A minibinder for a VapC ribonuclease

A lone tyrosine sits in a loop of the target, a VapC toxin family PIN domain ribonuclease from Burkholderiales. The surface around it mixes acidic, hydrophobic and basic side chains.

Target sequence: MTALPAFVIDTNWLLDLWVFDDPHAQPVRAALESGQLRWLATPAMRDEFLRVLGYPAVAKRLQALARTPLAVLAEFESRVEWAPVAPRAPVRCADPDDQCFIDLALQQRATLLSKDKAVLACRKRLQALGIAVQPHWP

Starting minibinder, 65 residues: HKELRELAKEIDRFTRYNKYKKILFRAFLYNGGKVDDDFKETFSPEQIELMHKYYNLEQEIKRQQ

Computed backbone of the complex, before any changes:
Amino acid sequence: MTALPAFVIDTNWLLDLWVFDDPHAQPVRAALESGQLRWLATPAMRDEFLRVLGYPAVAKRLQALARTPLAVLAEFESRVEWAPVAPRAPVRCADPDDQCFIDLALQQRATLLSKDKAVLACRKRLQALGIAVQPHWP
Amino acid sequence: HKELRELAKEIDRFTRYNKYKKILFRAFLYNGGKVDDDFKETFSPEQIELMHKYYNLEQEIKRQQ
């Protein structure tokens, strides 16, 4: 059994990967495709992603790319390692919608991939608990 | 470009703690600055004006390259 690094990836990064096709997301895409990381998520995070894919502005973008929300969700599900919902971490995020990513990263001792200012504001406190927060792939 | 950064700060004030608003603003930028009914229901006219200013300035900067 190979011990691959574990990552928790916030929803904003997923949009860069599959909806906006942002060039800065290519290293993460390559790592996922080559099996270089364990991507951890909870069913609630999947449900949040599905809701976001259904937002009219996002759905219009996907249609322009000849993609469907279900095809994108299937890609997500095919790559994710499922984890249970984590207890609330002692580190509080100013954006309550992002708290679950912090909770999971701490519980699973995973690196948190996030560019969100509210999450990055927690970086020093998470680092003190042994959890790296990174805006980009290393 | 200092004006673009100031506009970004103003837009951040009303988007930073709302995931839906952040996503809509990003979609607005990627869709060429287009505003639909969902966008109008989410943002005030003043907020939309700021986002148009941001988009237009960003496009002008690209044109100068």

All structures and binding effects here are computed rather than measured, and may be mistaken. Every substitution is made in the binder, on the running best.

The first design combines Arg26→Asn in helix 2, Asp36→His in a loop and Asp38→Tyr in helix 3. The starting binder has no reliable placement on the target, so the old contacts are unknown. The design underperforms in silico and is set aside. Its own placement is also uncertain, leaving the loss unexplained.

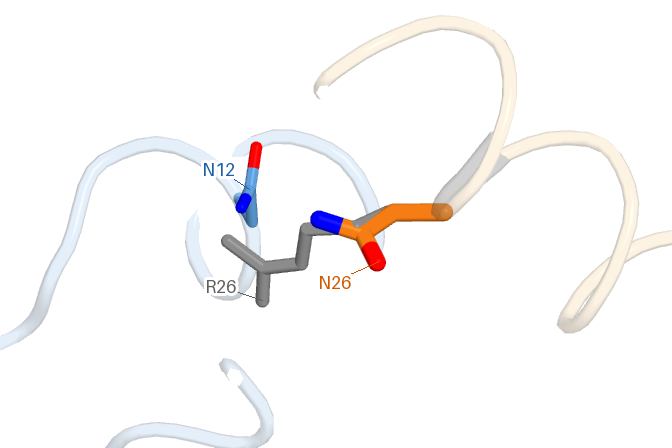
Arg26→Asn near target Asn12, with the old binder laid onto the new pose; close-ups show old side chains in gray, new ones in orange and target residues in blue. The close-ups each come from a single predicted structure, whose polar contacts are dashed; the discussion ignores those that don't recur across predictions.

Lys19→Arg and Tyr20→Thr change neighbors in helix 2, again with no known contacts. Predicted binding is stronger, and this becomes the running best. The binder now has a defined position: its Arg19 forms salt bridges with target Glu48 and Asp98 and hydrogen-bonds to target Thr11 and the Asp97 backbone. Binder Thr20 rests against target Tyr55 and hydrogen-bonds to it. Charge pairing and the fit of a smaller hydroxyl-bearing residue may both help, but their shares cannot be separated.

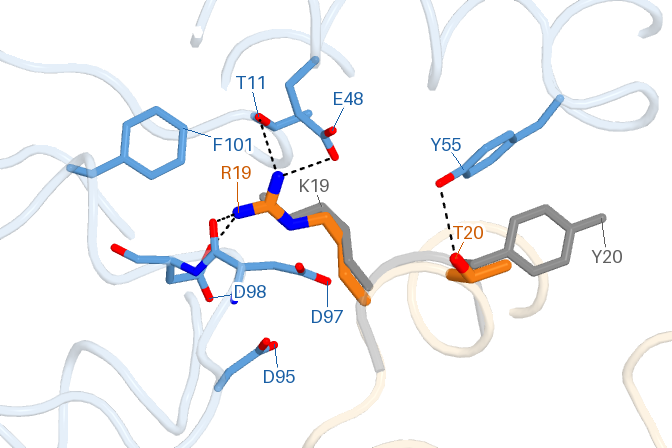
Lys19→Arg and Tyr20→Thr with target Thr11, Glu48, Tyr55, Asp97 and Asp98.

Lys34→Glu reverses the charge of a loop residue that only grazes target Lys60. The result is a predicted gain, and it is carried forward. The glutamate forms a salt bridge with that lysine, probably replacing repulsion with attraction. Elsewhere, binder Tyr30 gains contact with target Arg61, while binder Lys22 loses a salt bridge to target Asp95.

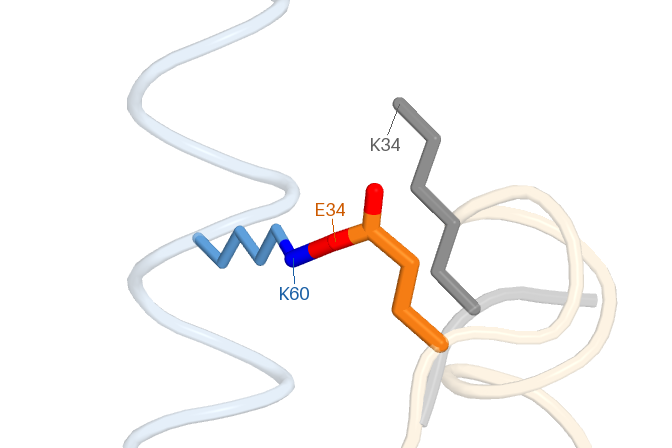
Lys34→Glu beside target Lys60.

In helix 2, Leu24→Arg replaces a side chain that lies against target Tyr55. This design is predicted to bind worse, so leucine stays. The arginine finds no lasting partner, and binder Thr20 also loses its packing against the tyrosine. The ring seems to prefer a compact hydrophobic neighbor here.

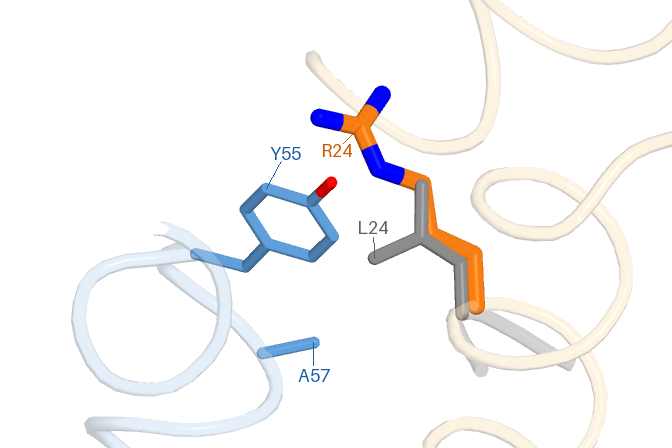
Leu24→Arg with target Tyr55 and Ala57.

Lys22→Tyr, in the same helix, replaces a lysine that pairs with target Asp116. Predicted binding is essentially unchanged, and the running best stands. The tyrosine leans on target Asn12, so new packing may offset the missing salt bridge.

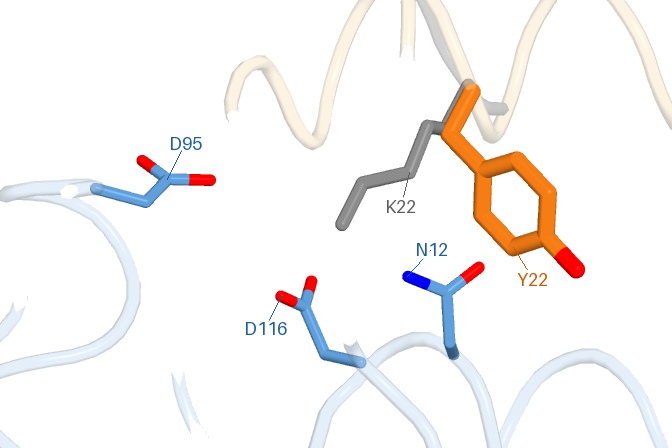
Lys22→Tyr with target Asn12, Asp95 and Asp116.

The next design joins Tyr17→Lys, in the loop before helix 2, with Leu24→Ala and Glu34→Lys. The old residues meet target Ala118, Tyr55 and Lys60, respectively. The predicted loss is large, and none is kept. The binder can no longer be placed reliably. Removing nonpolar contacts while returning a positive charge near target Lys60 is a plausible cause, though no single substitution can be blamed.

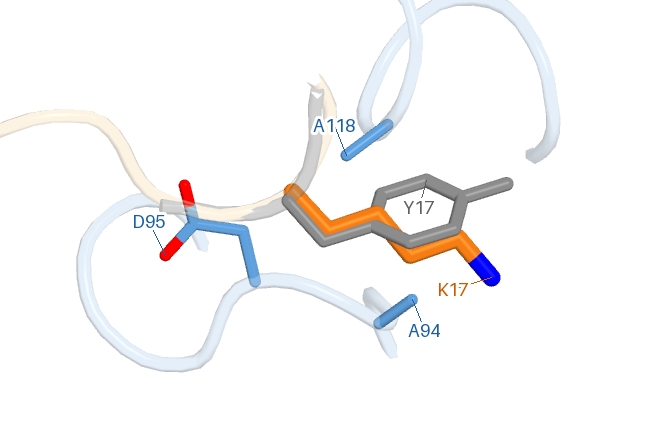
Tyr17→Lys near target Ala94, Asp95 and Ala118, with the variant laid onto the earlier design's pose.

Tyr30→Ala shortens a helix 2 residue that touches target Phe20 and Arg61. The design outperforms the running best in silico and takes its place. Alanine keeps both contacts, binder Asp36 now meets target Ala57, and binder Arg26 no longer sits near the like charge of target Lys115. A methyl group may let the helix settle more comfortably than a bulky ring does.

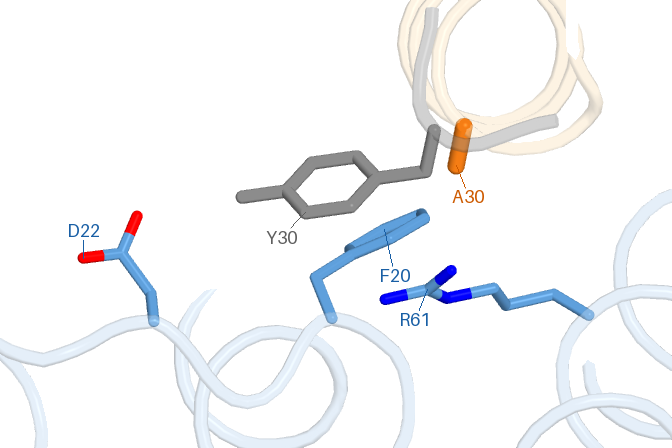
Tyr30→Ala with target Phe20, Asp22 and Arg61.

His1→Asn, Arg19→Lys and Asp38→Gln come together. The histidine has no stable contact, the arginine engages target Thr11, Glu48, Asp95 and Asp97, and the aspartate touches target Pro56. The combination is predicted to bind better, and all three are kept. Binder Lys19 pairs with target Glu48 and Asp98, binder Gln38 reaches target Tyr55 as well as Pro56, and the new asparagine stays free. These contacts may outweigh losses elsewhere, including a salt bridge between binder Asp36 and target Lys60, but the credit cannot be divided.

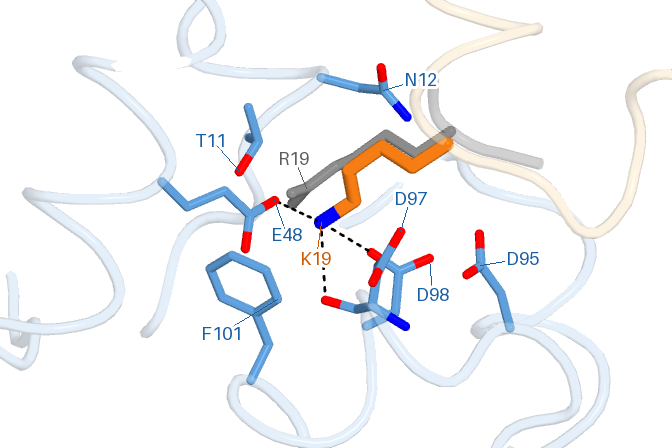
Arg19→Lys with target Thr11, Glu48, Asp95, Asp97 and Asp98.

Another design combines Lys19→Arg, Leu24→Gln and Asp36→Lys. The lysine sits among the target's acids, the leucine lies on target Tyr55, and the aspartate brushes target Pro56 and Ala57. Predicted binding is much weaker, and the design is dropped. Binder Arg19 retains both salt bridges, while binder Gln24 still touches the tyrosine and hydrogen-bonds to the target's Ala57 backbone. Binder Lys36, however, lies against target Lys60. That repulsion, and a polar amide in place of leucine, are the likeliest costs.

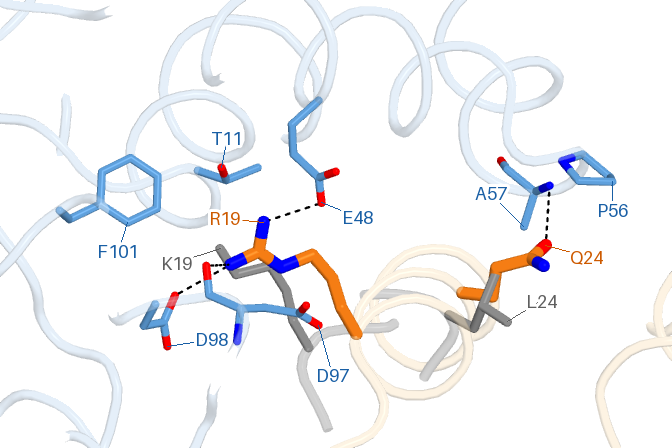
Lys19→Arg and Leu24→Gln with target Glu48, Pro56, Ala57, Asp97 and Asp98.

Ile23→Met alters the helix 2 residue nestled against target Leu15, Val52 and Tyr55. A predicted loss follows, and isoleucine remains. Methionine keeps the first two contacts but trades the tyrosine for target Thr11 and Asn12. The branched side chain probably fits this hydrophobic patch better than a flexible one that strays toward polar groups.

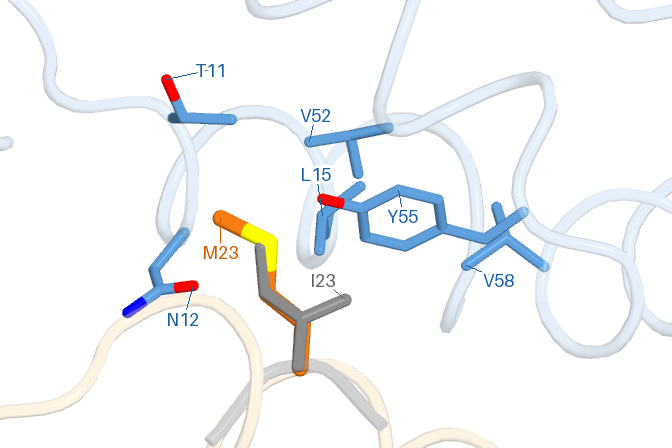
Ile23→Met with target Thr11, Asn12, Leu15, Val52 and Tyr55.

Tyr17→Gly removes a ring resting on target Ala94 and Ala118, while Lys19→Arg changes the partner of target Glu48 and Asp98. The pair performs about as well as the running best in silico and is not adopted. Glycine only skims target Asp95 and Pro96, and arginine preserves both salt bridges. Unless the effects cancel, the ring adds little and either base serves.

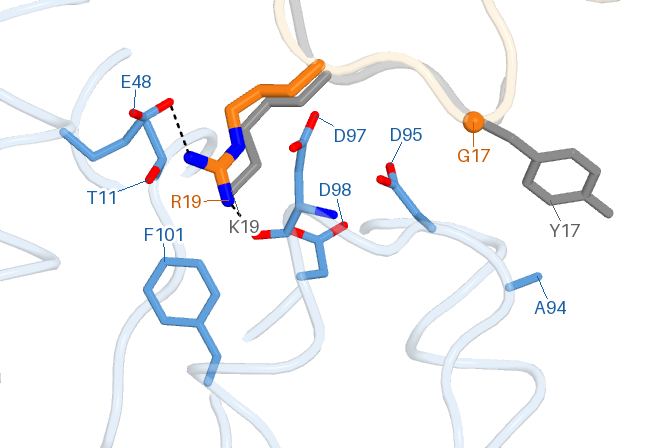
Tyr17→Gly and Lys19→Arg with target Glu48, Ala94, Asp95 and Asp98.

Phe39→Met replaces a helix 3 residue with no persistent target contact. The design is predicted to bind better and becomes the running best. Methionine makes only glancing contact with target Ala57, too little to explain the gain.

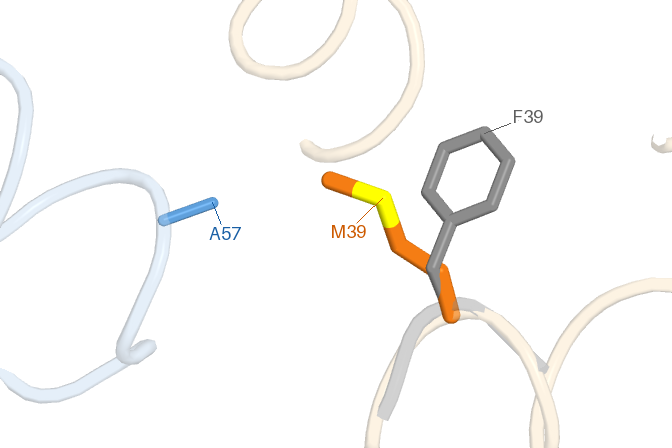
Phe39→Met near target Ala57.

Tyr17→Gly now appears alone, again removing the ring from target Ala94 and Ala118. There is no clear predicted gain or loss, and tyrosine stays. Glycine scarcely reaches target Asp95, and binder Lys19 loses its contacts with target Thr11 and the Asp97 backbone. Those contacts, like the ring's, appear dispensable here.

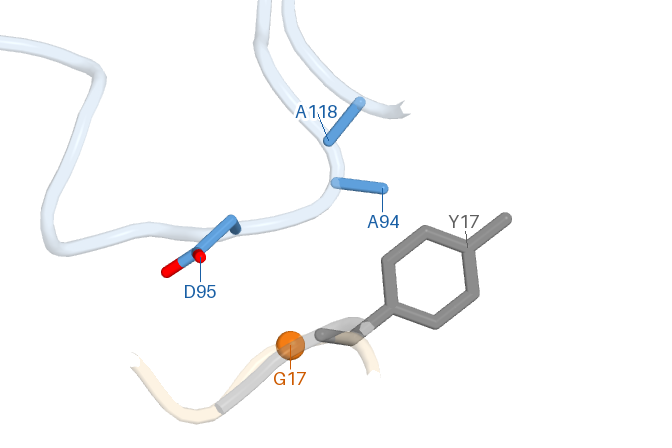
Tyr17→Gly with target Ala94, Asp95 and Ala118.

Lys19→Met and Glu34→Asp change the residues that form salt bridges with target Asp98 and Lys60, respectively. Predicted binding holds about level, so the running best is unchanged. The shorter acid still pairs with target Lys60, while methionine lies along target Thr11, Glu48 and Asp97. Packing may therefore stand in for charge at binder position 19, perhaps because burying a charge carries a cost in lost hydration.

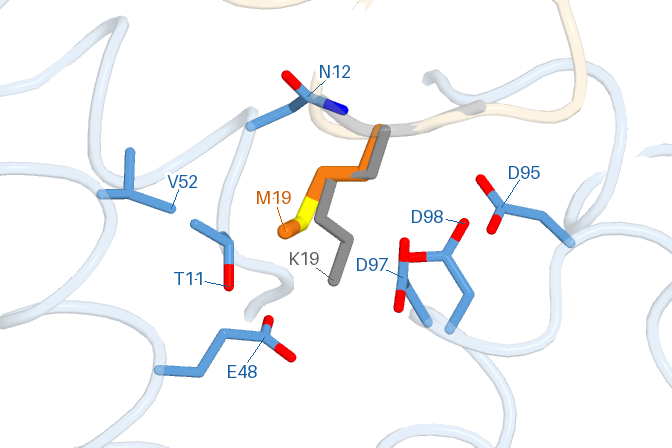
Lys19→Met with target Thr11, Glu48, Asp97 and Asp98.

Asn31→Gln lengthens a helix 2 side chain that hydrogen-bonds to the backbone of target Ala57 and touches target Lys60. It underperforms in silico, and asparagine is retained. Glutamine rests on target Ala57 but makes neither original interaction. The extra methylene likely carries the amide out of hydrogen-bonding alignment.

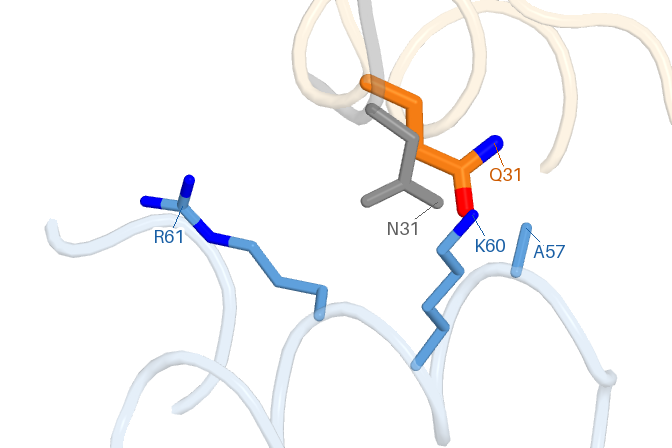
Asn31→Gln with target Ala57, Lys60 and Arg61.

In helix 1, Asp12→Glu lengthens the acid paired with target Lys117. The design is predicted to bind about equally well, and aspartate stays. Glutamate keeps the salt bridge and adds packing against the lysine, whose flexibility probably accommodates either length.

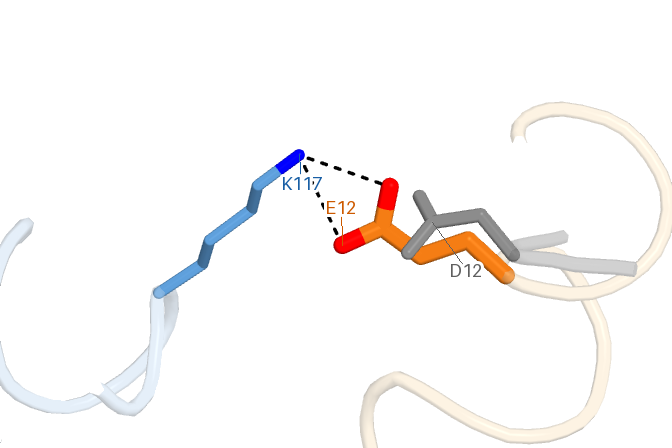
Asp12→Glu beside target Lys117.

The best design overall is the one completed by Phe39→Met. It also carries His1→Asn, Tyr20→Thr, Tyr30→Ala, Lys34→Glu and Asp38→Gln, with position 19 back at lysine. Its interface is modelled with confidence, and it is predicted to bind far better than the start.

Final sequence: NKELRELAKEIDRFTRYNKTKKILFRAFLANGGEVDDQMKETFSPEQIELMHKYYNLEQEIKRQQ

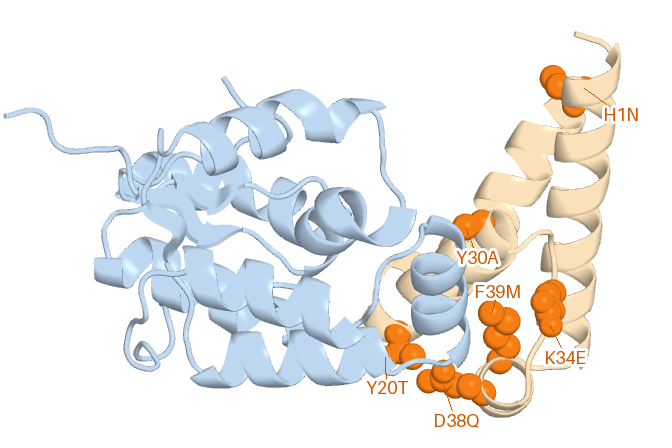
The final complex, with the target in pale blue, the binder in pale orange and side chains that differ from the start as orange spheres.

The predictions favor a binder that presents helix 2 to the target, with hydrophobic Ile23 and Leu24 and a small, hydrogen-bonding Thr20 gathered around target Tyr55. Binder Gln38 joins them from helix 3, where methionine is preferred at position 39 for unclear reasons. Alanine suits binder position 30, against target Phe20 and Arg61, and the short amide of binder Asn31 suits the backbone of target Ala57.

Around this center, the predictions favor an acid at binder position 34 facing target Lys60. Binder position 19 accepts long side chains among the target's acids, apparently even an uncharged one, while binder positions 17 and 22 tolerate change and position 12 takes either acid. The modelled results argue against positive charge near target Lys60 and, in the binder, against polar replacements for Leu24, methionine at 23, a bulky ring at 30 and a longer amide at 31.